# Fitting a nanobody to a helical surface

A helical surface that mixes small alanines and larger hydrophobic side chains with charged residues poses a chemical problem. A binder must cover the nonpolar patches while compensating any polar groups it takes away from water. Here the target is a coiled coil domain-containing protein from Halomonadaceae, and the binder is a nanobody (VHH). All structures and binding effects below are computed predictions, and none is an experimental result.

Target sequence: MNKRDDFIERMKANLEAWNAEIDILAAKAREAGDEARVKYHDDIERLKQRRDETRELLEELQQTSEAAWGTLRQGLEESWERLRKAFADASSHFK

Starting nanobody: QVQLVESGGGLVQAGGSLRLSCAASGSISSINTYGWYRQAPGKQRDFLAVIISDGGAKYADSVKGRFTISRDNAKNTAYLQMNSLKVEDTAVYYCAARREGGIIFDYWGQGTQVTVSS

Here is the predicted structure of the unmutated complex.
Amino acid sequence: MNKRDDFIERMKANLEAWNAEIDILAAKAREAGDEARVKYHDDIERLKQRRDETRELLEELQQTSEAAWGTLRQGLEESWERLRKAFADASSHFK
Amino acid sequence: QVQLVESGGGLVQAGGSLRLSCAASGSISSINTYGWYRQAPGKQRDFLAVIISDGGAKYADSVKGRFTISRDNAKNTAYLQMNSLKVEDTAVYYCAARREGGIIFDYWGQGTQVTVSS
């Protein structure tokens, strides 16, 4: 397995974990009551948006020639940082 | 940094149970998330479960109801209790960990073999 395929496999594993963590956070909002769910709706939706952006970049990376791989890899890493930040912002409400 | 070591794998008959452990050592004061994955020969790595620092957990549909992830923060260890095992569960099982504030699973164990015989 070459470096590109190994990177893609690792990023898929991470995306699956983040997907699951988003579901956990959404469940926490529901457990805190309907008012908390409504109040934090925008933060949860932003988190889902960042997840979807990251998934789309990963899918594009899987279809890209090896020559363009480096540029898209950098974009994917930046997308992961935005996702992490959105998760941190959203989760701060449930401490 | 952080080292993860899986244990508890082995050979078990279908319908049986196994409990896997993932012991973290090193600079481990803030592991946010443990995850369990598996990989059978010739297949892609499959997501199984994650558990976050407060015990919140989520499972892949294929193992929901049969597998339970847990963690003991005092021991820096995650567990995967596997019940009602099937031949299809035969794989190498991997533990992964992400630090608080981390972006990705930077830490992966070397894997433990689980073989389910009919």

Numbering runs sequentially along each chain rather than following an antibody scheme. In the starting model, the binder's CDR2 loop lies near target D23, I24 and K28, its CDR3 reaches N14, W18 and W80, and its framework covers A13, E16 and A20. Each variant changes the binder and is compared with the incumbent, the best design so far.

## 1. F105->L

The CDR3 change F105->L is predicted to stabilize the complex and gives a new incumbent. Leucine keeps the backbone hydrogen bond and packing with target N14 but no longer reaches A17. Binder R45 also loses its backbone hydrogen bond to target E9, so the contacts do not explain the gain.

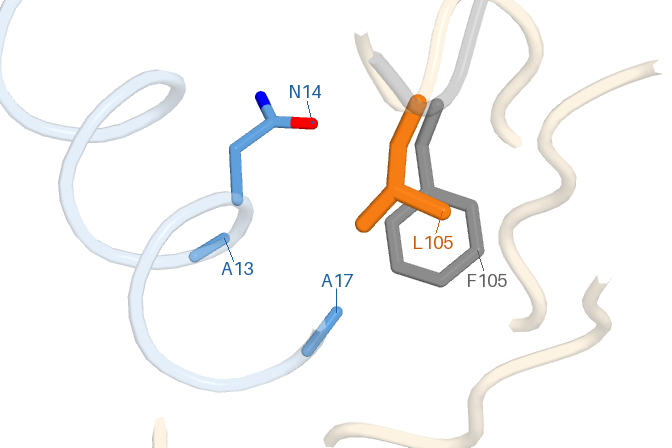
F105->L beside target A13, N14 and A17, with the old side chain gray, the new one orange and target residues blue. Throughout, dashed lines are the polar contacts of just the one model drawn; only those that persist from model to model count as bonds in the text.

## 2. D54->Y

With D54->Y in CDR2, the modelled interface is about as good as before, and the incumbent stays. Aspartate forms a salt bridge with target K28, whereas tyrosine packs against K28 and K95. Lysine has a long hydrocarbon stem, and covering it plausibly offsets the lost charge pair.

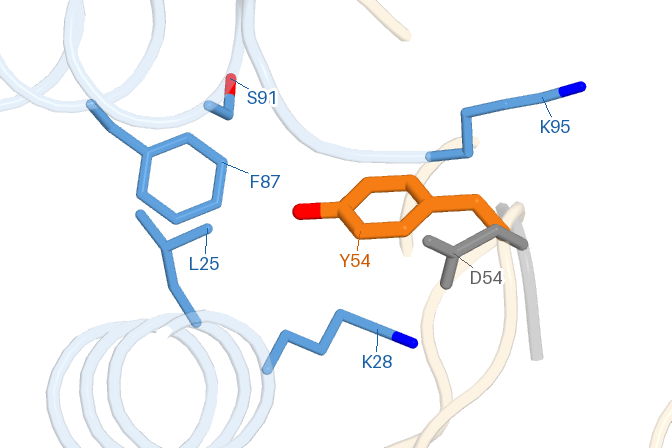
D54->Y near target K28, F87 and K95.

## 3. D54->W and L105->F

Combining D54->W with L105->F improves the modelled interface, and both changes are carried forward. Tryptophan trades the salt bridge for packing on target I24 and K28, while phenylalanine regains A17. Binder I103 and I104 now pack on target W18, although R98 stops doing so, and binder E100 pairs with target K95.

This variant differs from the start only at position 54, so its advantage over that design belongs to tryptophan, whose broad ring probably suits the nonpolar surface of I24 and K28.

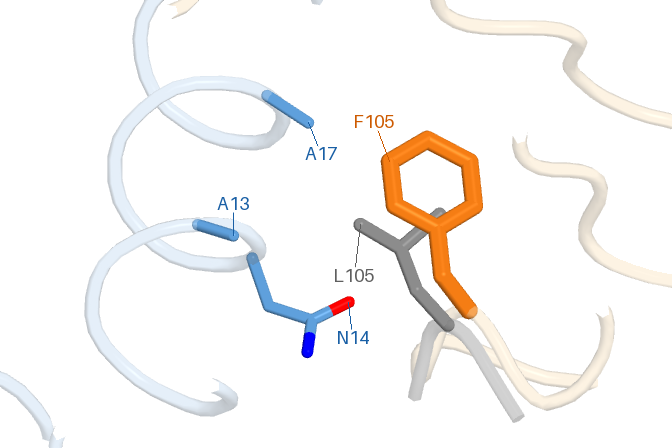
L105->F beside target A13, N14 and A17.

## 4. G56->R and A57->D

Together, G56->R and A57->D are predicted to destabilize the complex severely. The original CDR2 residues only graze target I24, and the variant has no reliable docked arrangement. Larger, charged side chains may disturb the loop, but their effects cannot be separated.

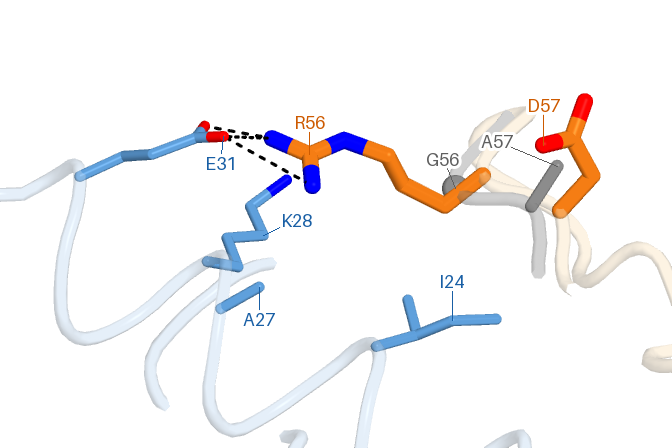
G56->R and A57->D near target I24, K28 and E31.

## 5. A57->H and K58->M

The modelled interface deteriorates sharply under A57->H and K58->M. Histidine, like alanine, scarcely meets target I24. Methionine preserves lysine's packing on target A20, D23 and I24 but loses the salt bridge to D23. Covering that carboxylate without a polar partner may be costly, though histidine could also contribute.

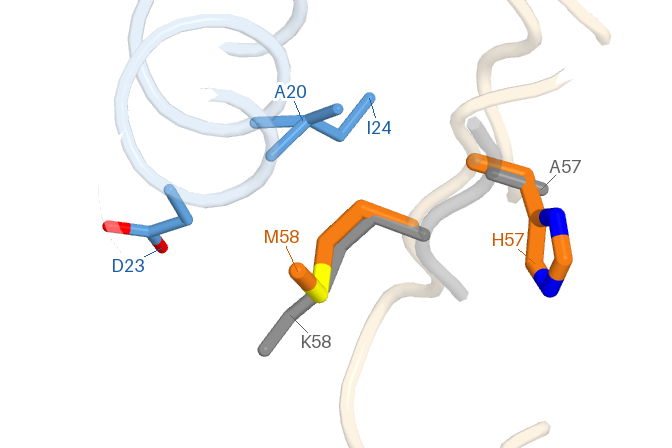
A57->H and K58->M beside target A20, D23 and I24.

## 6. N32->I and A57->T

Pairing N32->I in CDR1 with A57->T is predicted to destabilize the complex greatly. Asparagine's faint contact with target E21 disappears, and threonine remains at the margin of I24. Binder I103 and I104 stop packing on target W18 as R98 resumes, suggesting an indirect effect on CDR3.

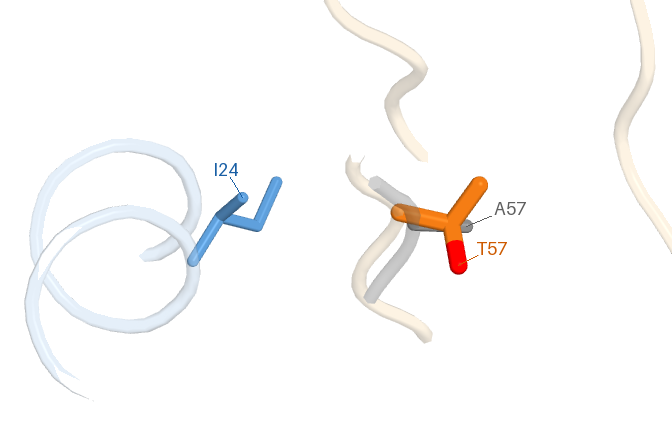
A57->T next to target I24.

## 7. R98->K and F105->L

The CDR3 changes R98->K and F105->L make the modelled interface deteriorate. Lysine retains the salt bridge to target E21, leucine again gives up A17, and binder I103 and I104 lose their packing on target W18. Since F105->L helped in variant 1, either lysine is a poor substitute for arginine or leucine's benefit depends on the surrounding sequence.

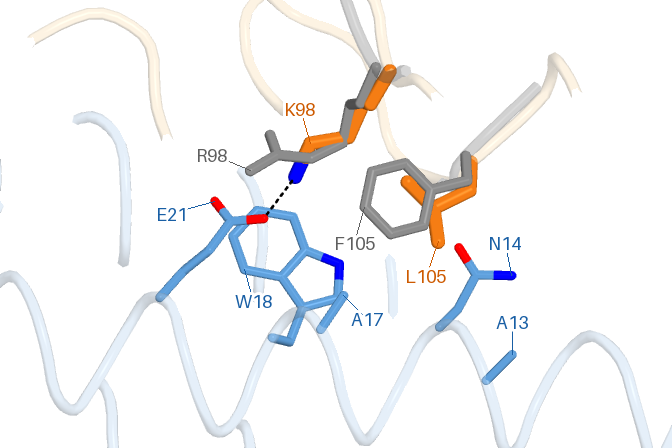
R98->K and F105->L with target N14, A17, W18 and E21.

## 8. W54->S, K58->N and I104->D

A large destabilization is predicted for W54->S, K58->N and I104->D together. Serine gives up target I24 and only brushes K28. Asparagine replaces the D23 salt bridge with a hydrogen bond to the target backbone at A20. Aspartate keeps target M11 and N14 but loses W18 and W80. Reduced nonpolar coverage and a charge beside methionine are both plausible costs.

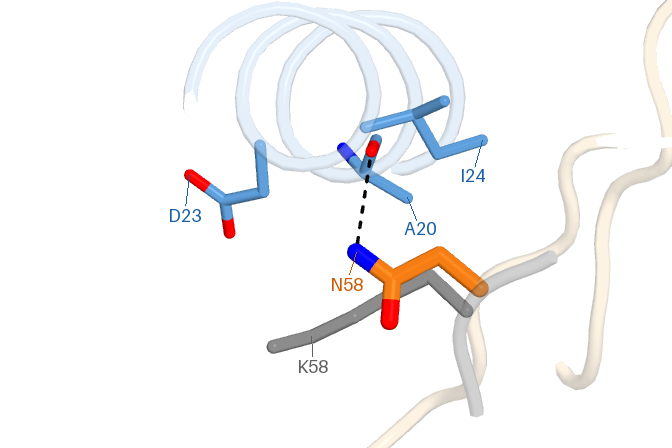
K58->N beside target A20, D23 and I24.

## 9. R98->I and I104->M

With R98->I and I104->M, the modelled interface deteriorates drastically, and no dependable binding geometry emerges. Isoleucine cannot reproduce arginine's salt bridge to target E21, while flexible methionine may fit less well among target M11, N14, W18 and W80. Either change could be responsible.

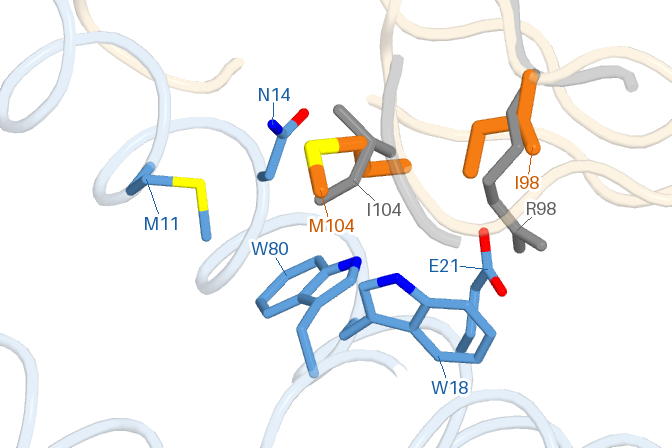
R98->I and I104->M with target M11, W18, E21 and W80.

## 10. K58->L

On its own, K58->L is predicted to destabilize the complex strongly. Lysine lays its stem across target A20, D23 and I24 and pairs its charge with D23. With leucine, which offers only hydrocarbon, the binder cannot be placed with confidence. As with methionine, the missing polar group is a likely cause.

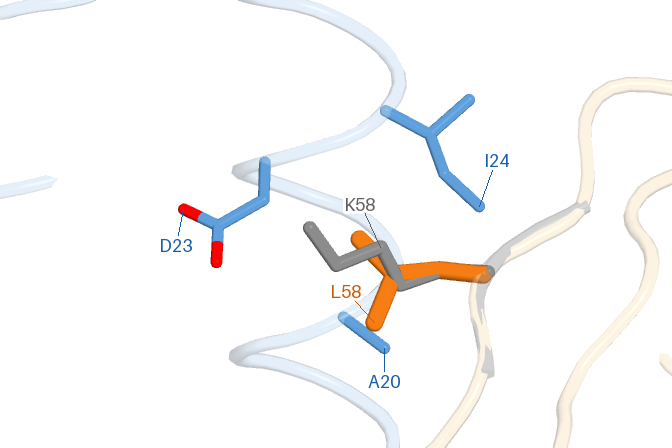
K58->L near target A20, D23 and I24.

## 11. K58->N

K58->N leaves the modelled interface essentially level with the incumbent, which is retained. Asparagine loses target D23 but packs on A20 and I24 and hydrogen-bonds to the A20 backbone. Position 58 thus seems to need a polar interaction, though not necessarily a charge. The result also points to W54->S, I104->D or both as the main cost in variant 8.

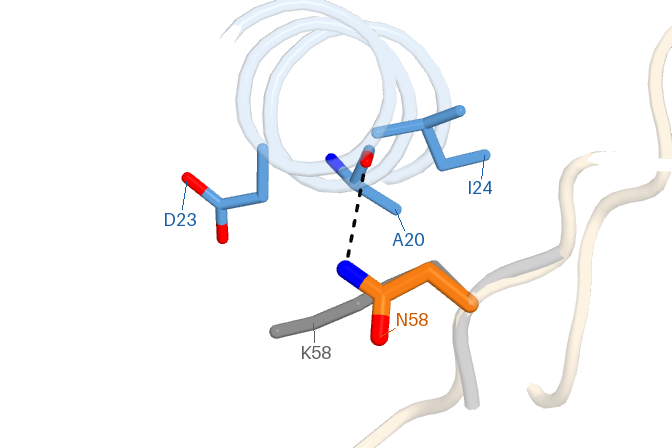
K58->N with target A20, D23 and I24.

## 12. N32->L

The single change N32->L causes a steep deterioration of the modelled interface. Leucine makes no lasting target contact, where asparagine lightly touches E21. Binder W54 shifts from target I24 to F87, and binder I103 and I104 lose W18. Read alongside variant 6, this suggests that asparagine supports the arrangement of the loops in a way that aliphatic residues cannot.

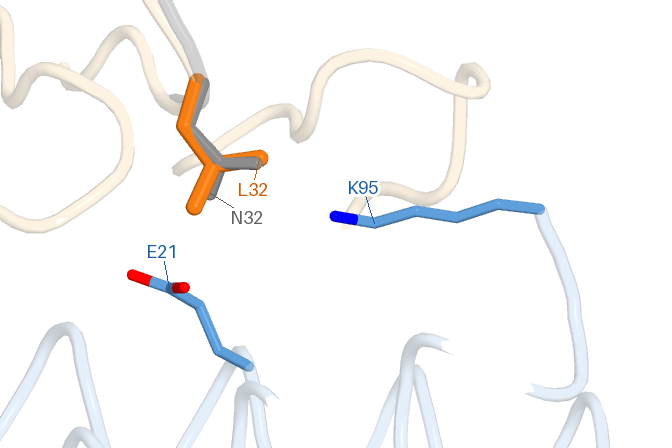
N32->L near target E21 and K95.

## 13. G56->N

G56->N is predicted to destabilize the complex. Asparagine packs on target I24, which glycine hardly reaches, but binder W54 leaves I24 and contacts target S91 and K95. CDR3 packing on W18 is lost too. The new side chain may displace a more useful contact, or the loop may need glycine's backbone freedom.

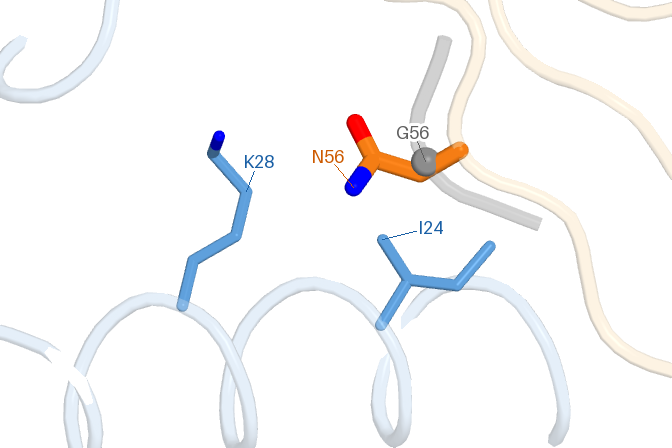
G56->N beside target I24 and K28.

## 14. I103->F, I104->Q and F105->Y

Under I103->F, I104->Q and F105->Y, the modelled interface deteriorates greatly and the binder docks differently. Phenylalanine sits against target R51, D52 and R55, glutamine finds no steady partner, and tyrosine hydrogen-bonds to target D23. The backbone hydrogen bonds to target W18 and N14 are gone. The original site probably cannot accommodate this combination of bulk and polarity.

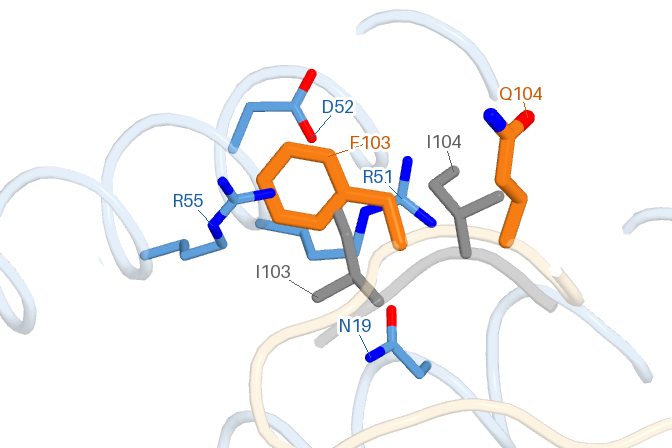
I103->F and I104->Q near target N19, R51, D52 and R55, with the old binder laid onto the new pose.

## 15. I103->L

Although conservative, I103->L is predicted to destabilize the complex. Isoleucine packs on target W18, W80, L83, R84 and F87, while leucine packs on W80, E81 and R84. The backbone hydrogen bond moves from W18 to W80, and binder I104 loses target M11 and W18. These side chains are isomers, so branching next to the backbone may be what holds the loop in register.

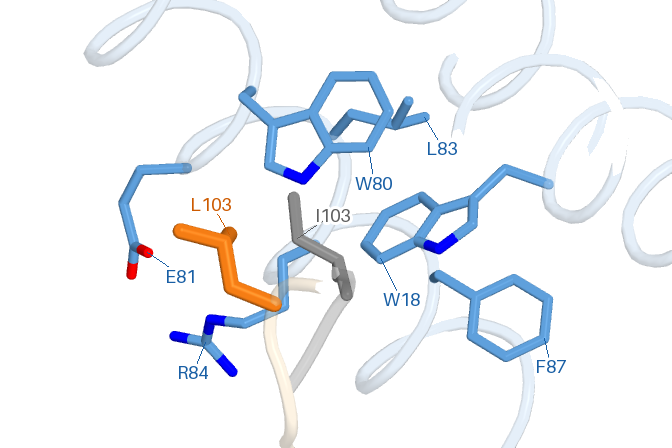
I103->L among target W18, W80, L83, R84 and F87.

## 16. G56->A and R98->G

G56->A with R98->G is predicted to destabilize the complex profoundly, leaving no trustworthy model of it. Glycine at 98 cannot form the salt bridge to target E21, and alanine restricts the CDR2 backbone near target I24. Both positions have featured in earlier losses, so the cause remains ambiguous.

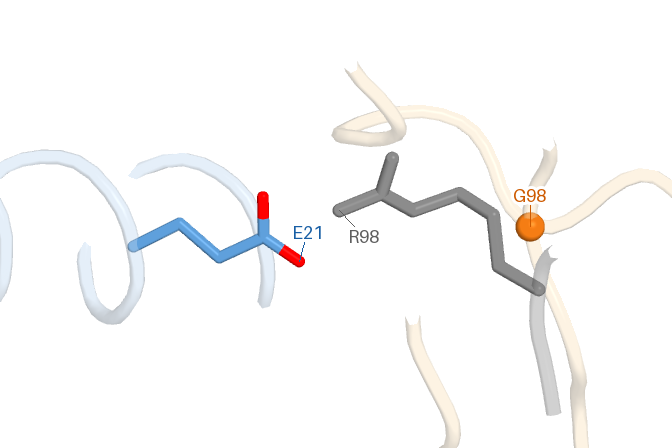
R98->G opposite target E21.

## 17. K58->W, I103->V and I104->L

The modelled interface improves with K58->W, I103->V and I104->L, and all three are kept. Tryptophan covers target A20, D23 and I24 and hydrogen-bonds to D23, consistent with the polar preference at 58. Valine, branched like isoleucine, preserves the backbone hydrogen bond to target W18 and packs on W80 and R84. Leucine contacts target M11, N14 and W80.

Neither valine nor leucine packs on W18, which binder R98 now covers, so losing that packing need not be harmful. No single change can be credited with the gain.

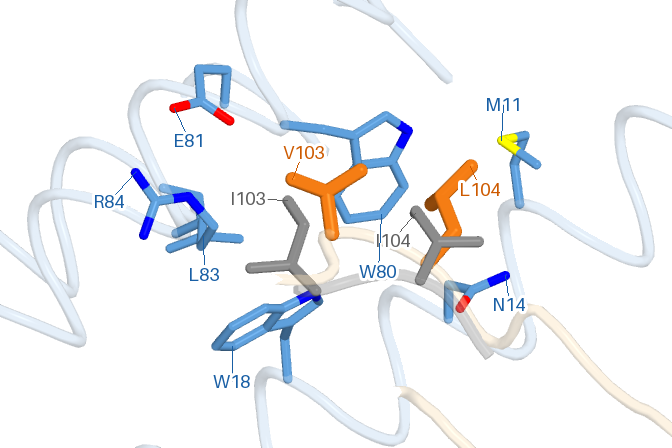
I103->V and I104->L among target M11, N14, W18, W80 and R84.

## What the target asks of a binder

Variant 17 is the best design overall. It carries D54->W, K58->W, I103->V and I104->L, and its confidently modelled interface is far better than that of the start.

Final nanobody: QVQLVESGGGLVQAGGSLRLSCAASGSISSINTYGWYRQAPGKQRDFLAVIISWGGAWYADSVKGRFTISRDNAKNTAYLQMNSLKVEDTAVYYCAARREGGVLFDYWGQGTQVTVSS

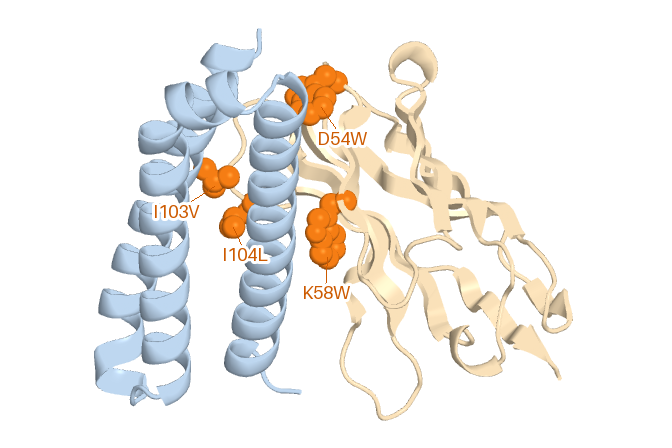
The whole final complex, with the target pale blue, the binder pale orange and side chains that differ from the start as orange spheres.

In CDR2, the predictions favor tryptophan at 54 over target I24 and K28, and a residue at 58 that combines packing with a polar bond to target D23 or A20. In CDR3, they favor arginine at 98 against target E21, although it was never changed alone, isoleucine or valine at 103, and isoleucine or leucine at 104 beside target M11 and W80. Position 105 accepts phenylalanine or, in some settings, leucine against target N14.

Unvaried binder residues complete the modelled interface: T33 hydrogen-bonds to target E21, I52 packs on I24, and framework Y37, R45, F47 and W108 cover the stretch from target E9 to A20.

The predictions argue against purely nonpolar side chains at 58, aliphatic replacements for binder N32 and added bulk at G56. Changes at 57 and polar residues at 104 also deserve caution, though they appear only in combinations.